Scientist: The target is the bacterial ribosomal silencing factor RsfS: MKDPLLVCESALEDMKAQDVKVISLKDRGTYTDNLIVATGTSSTHVQSIADRIVEYLTKSGHIVDSIEGTPNNQWVIVDAGDVVVHVFQEEQRKLYNIEKLYVHDFDFDDDEKDAQGNLNAS

The starting minibinder is: SLPAMLRFILRHGPLFIKNPELAEQMLDAFMPSEEAFEEFVREFRERFPGPEAEEFLRRLRERWRANQ

Predicted complex (target, then binder):
């Protein structure tokens, strides 16, 4: 069975979606393995992108659990379980900036305990 | 039966508990009905018990009400 991430990427490429980002959601207590964020240039383009994603997933044997945000198409969510795709118009993508949430997780450092940082001056 | 936006929050519960502002923005953007929101609260509480989840739900309810 074809990987649903690859199926979604193919649909996004065929519809010329812009600024496609794939975010891996490893073991963070979530059920979805991959999140995809993409931009359409108009309401009609966003709708066409979402429709093609649903078509390719369905033809590949994957179940689409839901789609929301139509027909307004400012922010459309296609939920297919192991992959969830967010398709935005550019203004709404900047406004909501959902990607920032997932990339911010760099550090709270840790204070690895530094063992002491001292140099021995002899 | 839940709308996709609420199901997304439910599926990523720990992430949203840590980052409630994004869930608030989704409530603003999709404006779920009272029935959908209360169903979500019930399912969220069942799946993620504990004080952090309760505080998250309380915050979301305040935001949902503010949008009414």
């Amino acid at each position: 069975m074809k990987d649903p991430l690859l199926v979604c990427e193919s649909a996004l490429e065929d519809m010329k979606a812009q600024d496609v980002k794939v975010i891996s959601l490893k073991d963070r207590g979530t059920y979805t393995d991959n999140l995809i964020v993409a931009t359409g240039t108009s309401s009609t383009h966003v709708q066409s992108i979402a429709d093609r994603i649903v078509e390719y997933l369905t033809k590949s044997g994957h179940i689409v659990d839901s789609i929301e945000g139509t027909p307004n198409n400012q922010w459309v969510i296609v939920d297919a379980g192991d992959v969830v795709v967010h398709v935005f118009q550019e203004e709404q993508r900047k406004l909501y900036n959902i990607e920032k949430l997932y990339v911010h997780d760099f550090d709270f450092d840790d204070d690895e305990k530094d063992a002491q940082g001292n140099l021995n001056a002899s | 039966s839940l709308p996709a936006m609420l199901r997304f929050i439910l599926r990523h519960g720990p992430l949203f508990i840590k980052n409630p502002e994004l869930a608030e923005q989704m409530l603003d953007a999709f404006m779920p009905s009272e029935e959908a929101f209360e169903e979500f609260v019930r399912e969220f509480r069942e799946r993620f018990p504990g004080p952090e989840a309760e505080e998250f739900l309380r915050r979301l309810r305040e935001r949902w009400r503010a949008n009414q």

Colleague: Every structure and binding outcome here comes from prediction, and nothing is measured.

Scientist: What does F30L do in the first round?

Colleague: It makes the design less likely to bind, by the model. The binder's F30, in helix 2, rests against the target's E68, W75 and I77. With leucine there is no reliable placement of the binder, which suggests this patch suits a broad ring better.

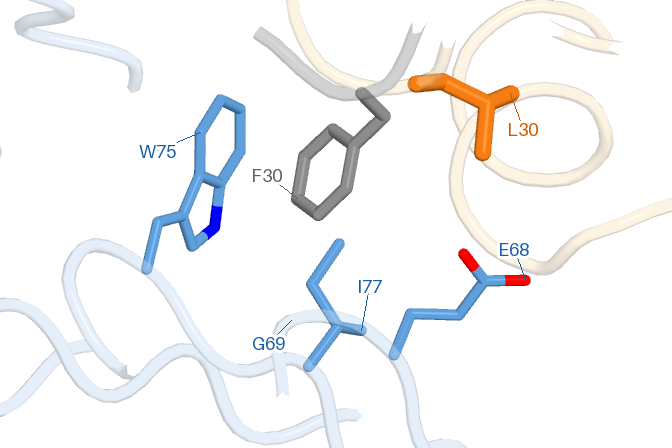
F30L beside the target's E68, G69, W75 and I77, with the old side chain gray, the new one orange and target residues blue. Throughout, dashed lines are the polar contacts of just the one model drawn; the text counts only contacts that most of the models share.

Scientist: What about H12T+M31N?

Colleague: That is expected to be a stronger binder, and becomes the running best. In helix 1, histidine only grazes the target's L25, T30 and T32, whereas threonine meets its Y102. The binder's F8 also gains the target's I98 and Y102. Loop position 31 makes no lasting contact either way, but neither mutation is tested alone.

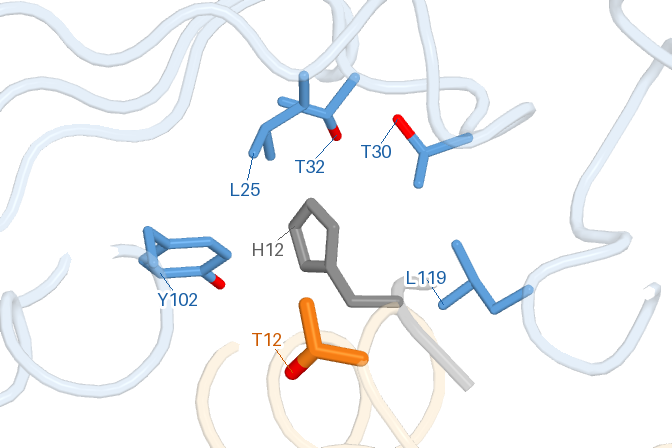
H12T with the target's L25, T30, T32, Y102 and L119.

Scientist: With both carried forward, how does M5Y fare?

Colleague: The model rates it less likely to bind. Tyrosine still touches the target's E68, but this helix 1 position loses its backbone hydrogen bond to that residue, and the binder's L15 leaves the target's Y102. The ring may unsettle the helix.

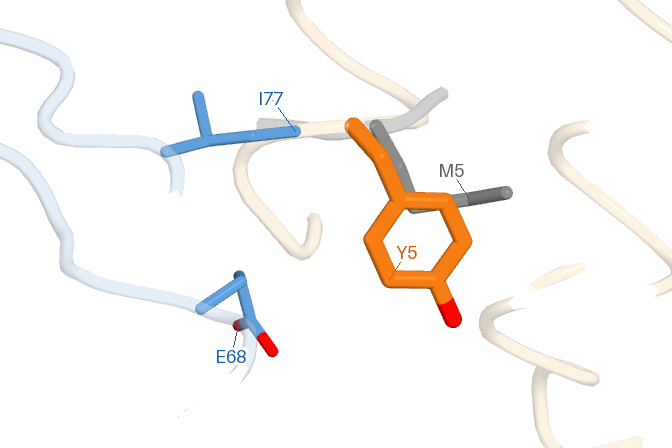
M5Y with the target's E68 and I77.

Scientist: And M26F, in helix 2?

Colleague: A weaker binder is expected. Methionine touches the target's W75, and phenylalanine adds H86 and I98. But the binder moves, its F8 losing the target's I98 and Y102 and its T12 losing Y102. Despite new contacts early in helix 1, the rigid ring may fit less well than a flexible chain.

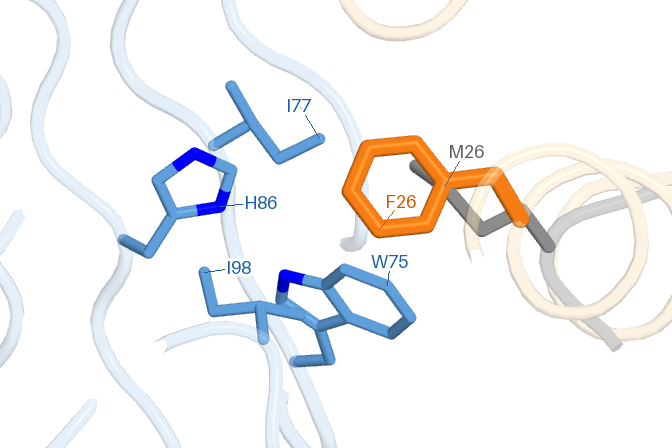
M26F with the target's W75, I77, H86 and I98.

Scientist: What comes of A4P+L15F?

Colleague: Binding becomes less likely, by the model. Both lie in helix 1. Proline extends alanine's contacts with the target's I77 and D79 to S66, I67 and E68, while phenylalanine keeps the target's L101 but drops Y102. The binder shifts, and its T12 loses Y102 too. Either mutation could be responsible.

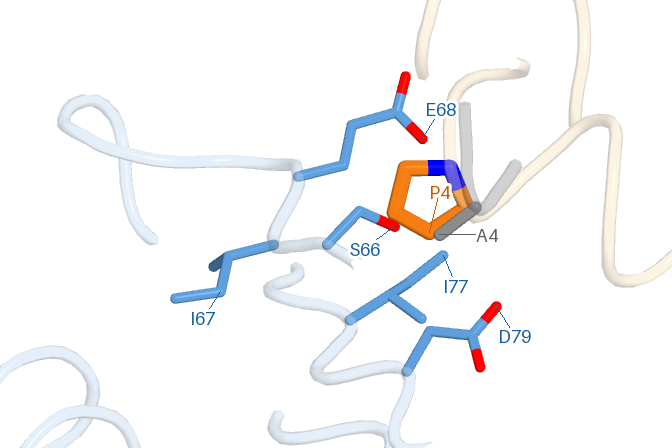
A4P with the target's S66, I67, E68, I77 and D79.

Scientist: How about M26V+A29Q?

Colleague: This helix 2 pair is expected to bind more weakly. Valine keeps the target's W75, and glutamine hydrogen-bonds to its Y96, which alanine only brushes. However, the binder's R7 loses its salt bridge to the target's D79, and its F8 slips off L35 and Y102. The binder's repositioning may outweigh the new bond.

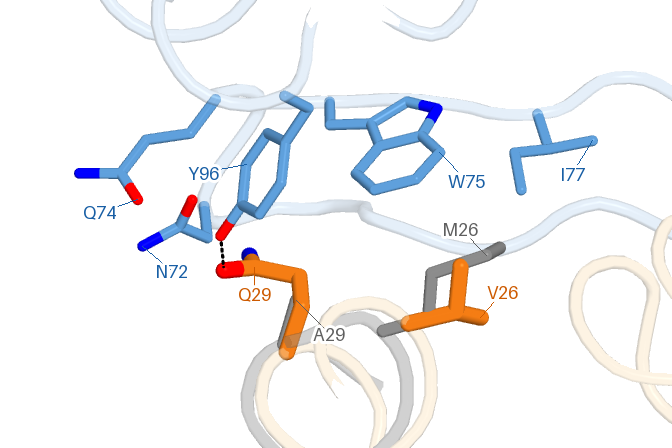
A29Q and M26V with the target's N72, Q74, W75, I77 and Y96.

Scientist: What happens with P49Y?

Colleague: The design is about as likely to bind, by the model, so the running best stays. Neither residue at this binder loop position keeps any hold on the target.

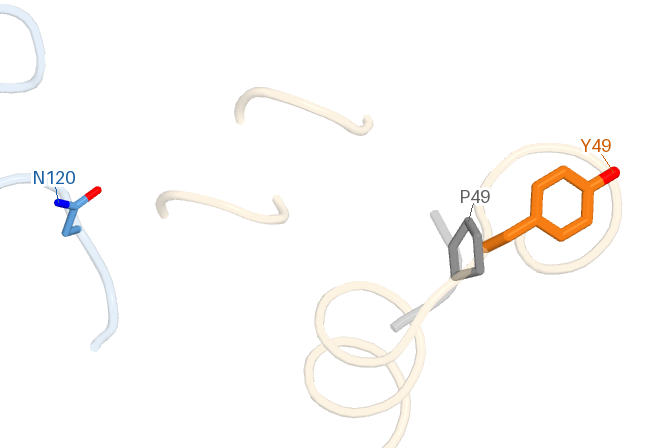
P49Y with the target's N120.

Scientist: What does A4Y give?

Colleague: A predicted weaker binder. Tyrosine keeps the target's I77, trades D79 for V84 and makes a backbone hydrogen bond to E68. Its bulk seems to displace the helix, since the binder's F8 loses the target's L35 and H86, and its T12 loses Y102.

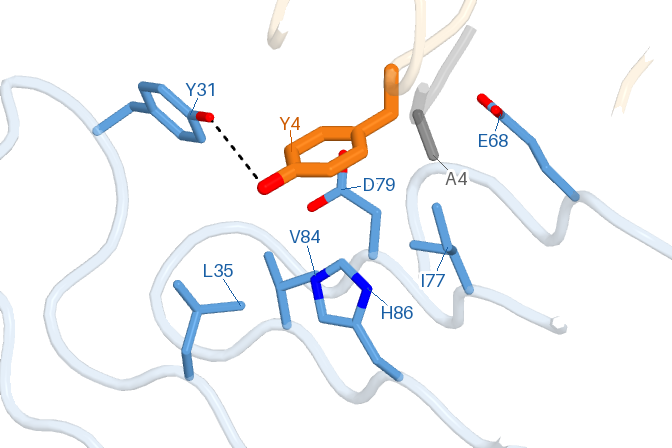
A4Y with the target's Y31, L35, E68, I77, D79, V84 and H86.

Scientist: And A4L?

Colleague: It too is less likely to bind, by the model. The binder docks in another arrangement, with leucine against the target's E68, W75 and I77, the patch otherwise held by the binder's F30. Alanine's spot by the target's I77 and D79 probably has little spare room.

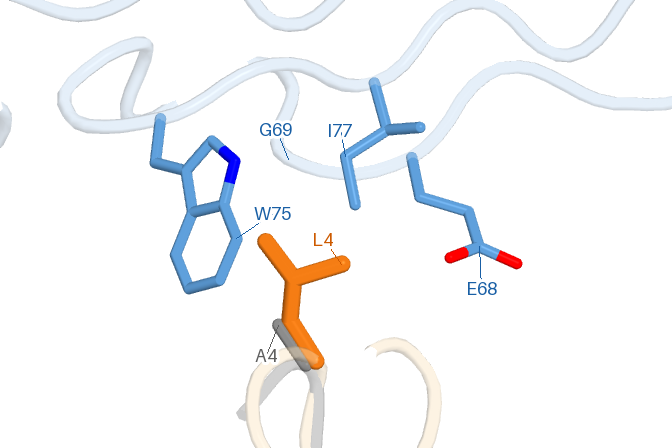
A4L with the target's E68, G69, W75 and I77, the old binder overlaid on the new pose.

Scientist: Where does T12F lead?

Colleague: To an expected weaker binder. Phenylalanine touches the target's T30 in place of Y102, and the binder moves, taking its L15 off the target's L101. Given the earlier histidine, position 12 appears to prefer something smaller than a ring.

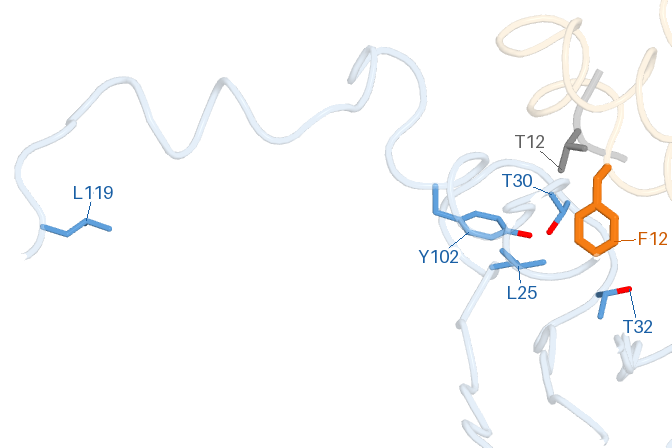
T12F with the target's L25, T30, T32, Y102 and L119.

Scientist: What is the result of R7A?

Colleague: It is more likely to bind, by the model, and is the new running best. In helix 1, arginine hydrogen-bonds to the target's Y31 and forms a salt bridge with D79, while alanine hardly reaches D79. The binder resettles, its A4 gaining the target's S66 and E68 and its F8 gaining V84. Its F8 loses I98, and both F8 and T12 lose Y102. Perhaps removing the long side chain lets the start of the helix sit closer to the target's strands.

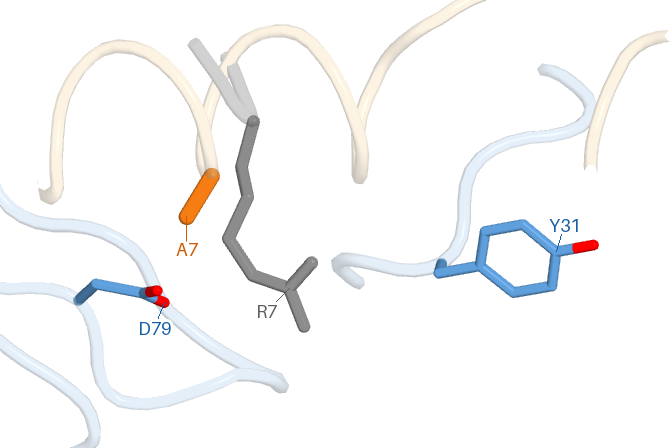
R7A with the target's Y31 and D79.

Scientist: Building on that, what about A4D+R47L?

Colleague: The model finds it far less likely to bind, and cannot place it with confidence. The binder's A4 had nestled against the target's S66, I67, E68 and I77, and its R47, in helix 3, against Y31. Aspartate near the acidic E68 could be repelled, but losing the arginine may also matter.

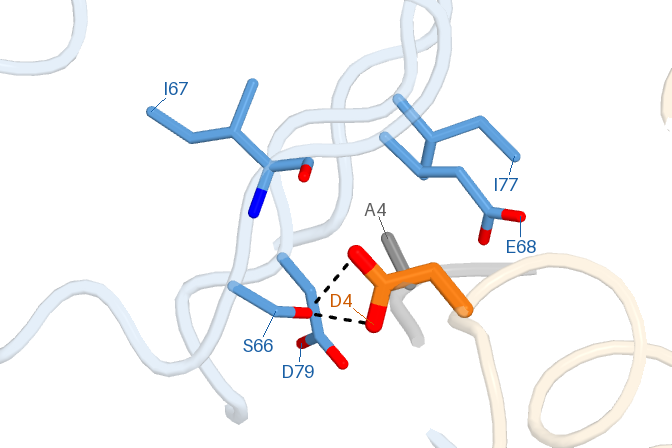
A4D with the target's S66, I67, E68, I77 and D79.

Scientist: How does P3R turn out?

Colleague: It is expected to be a much weaker binder, with no dependable docking. The binder's P3, just before helix 1, only skims the target's S66 and E68, so contacts don't explain this. Proline may help shape the start of the helix.

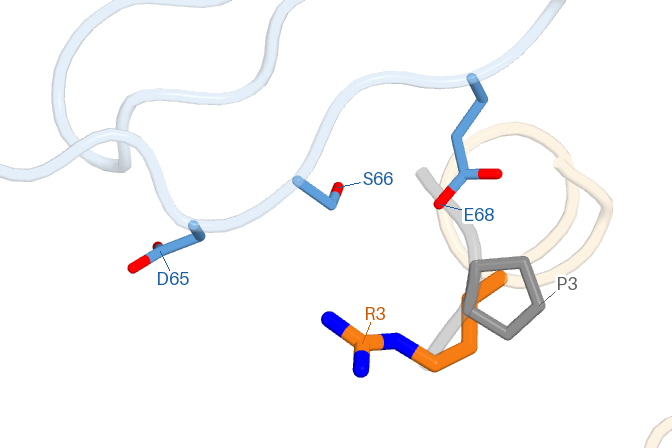
P3R with the target's D65, S66 and E68.

Scientist: And A4P on its own?

Colleague: Predicted binding is weaker. Proline keeps alanine's neighbours and adds the target's D79, but has no amide hydrogen to donate, and the backbone bond to E68 disappears. The binder's F8 also loses the target's V84, and its R11 loses a backbone bond to Y31 and a salt bridge to D65.

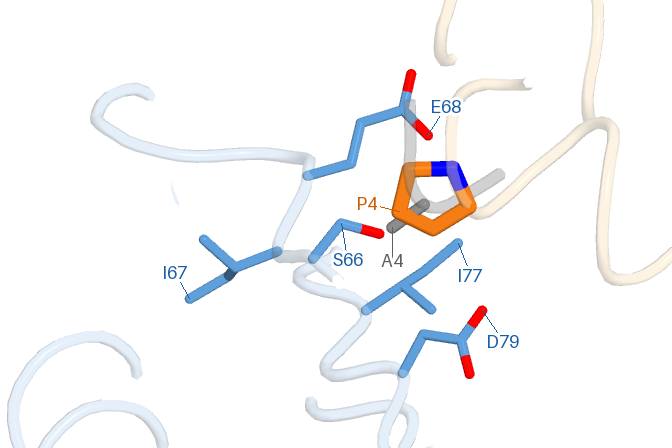
A4P with the target's S66, I67, E68, I77 and D79.

Scientist: What does F30H do?

Colleague: Binding is far less likely, by the model. Histidine fails to hold the target's E68, W75 and I77, and the binder's M5, F8 and R11 lose contacts too. In this arrangement, a smaller, polar ring seems a poor substitute on a largely hydrophobic patch.

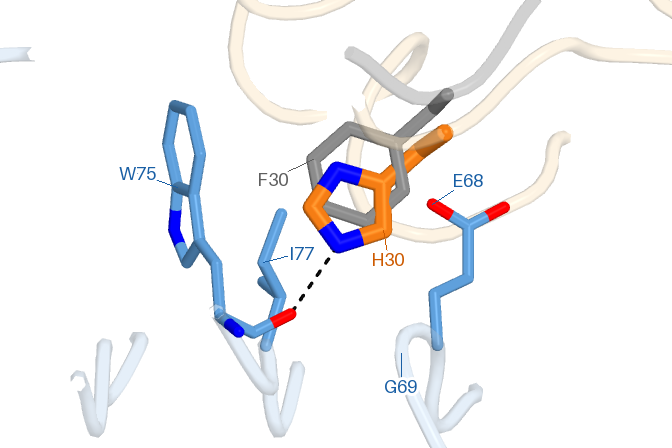
F30H with the target's E68, G69, W75 and I77.

Scientist: What about R11Y+F30E?

Colleague: It is expected to bind about as well, and is not carried forward. In helix 1, R11 forms salt bridges with the target's D65 and D79. Tyrosine instead lies against Y31, I77 and D79 and hydrogen-bonds to S66, while glutamate leaves the W75 patch to hydrogen-bond to the target's Y96. The binder docks differently, so this doesn't show that either original residue is dispensable in the usual arrangement.

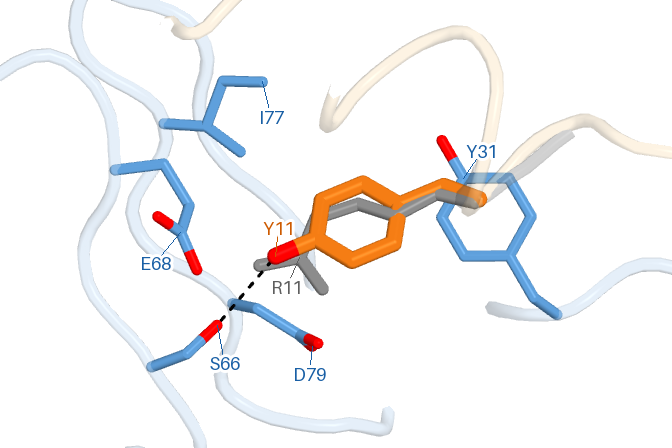
R11Y with the target's Y31, S66, E68, I77 and D79, the old binder overlaid on the new pose.

Scientist: And F16L?

Colleague: That is expected to be a much stronger binder, and takes over as the running best. Phenylalanine, in helix 1, leans on the target's L101, whereas leucine just brushes Y102. The binder's F8 regains the target's Y102, its T12 hydrogen-bonds to Y102, and its R11 meets T32. Some packing goes, from the binder's A4 and M5 to E68 and its L15 to L101. Removing the ring may let the helix settle around Y102.

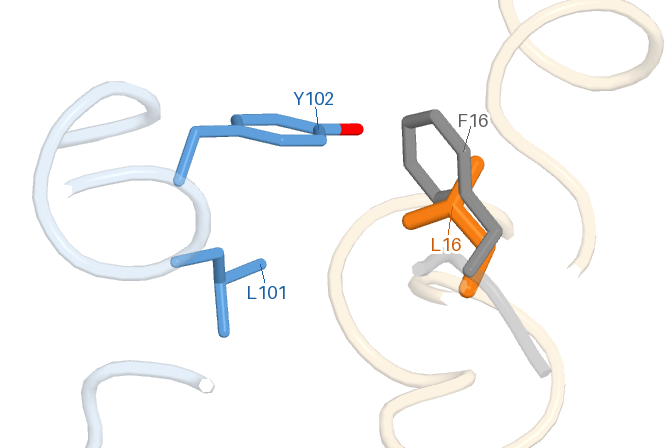
F16L with the target's L101 and Y102.

Scientist: Which design is best overall?

Colleague: The one carrying R7A+H12T+F16L+M31N, which the model places confidently and rates far more likely to bind than the start: SLPAMLAFILRTGPLLIKNPELAEQMLDAFNPSEEAFEEFVREFRERFPGPEAEEFLRRLRERWRANQ

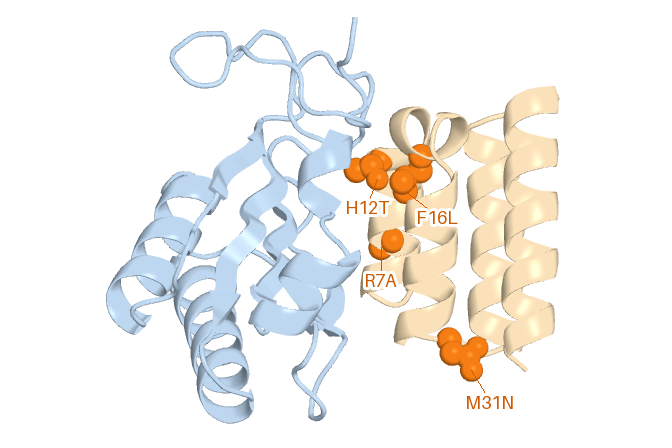
The whole final complex, target pale blue and binder pale orange, with side chains that differ from the start as orange spheres.

Scientist: So what does this target want from a binder?

Colleague: The predictions favor a closely seated helix 1. Alanine at binder position 4 fits against the target's strand, where the backbones of A4 and M5 hydrogen-bond to E68. The binder's aromatic F8 covers the target's L35, V84, H86 and Y102, and its positive R11 pairs with D65 and D79. Small, polar T12 hydrogen-bonds to the target's Y102, with hydrophobic L15 alongside. Alanine is preferred to arginine at 7, and leucine to phenylalanine at 16.

In helix 2, they favor hydrophobic side chains: L22 against the target's I98, L101 and Y102, flexible M26 against W75, and F30 across E68, W75 and I77.

They disfavor bulk or proline at binder position 4, aromatic replacements at 5, 12 and 26, arginine in place of P3, and leucine or histidine at 30. Extra contacts at a mutated residue often come at a cost elsewhere, while the predicted gains come with smaller side chains that appear to let their neighbours fit better.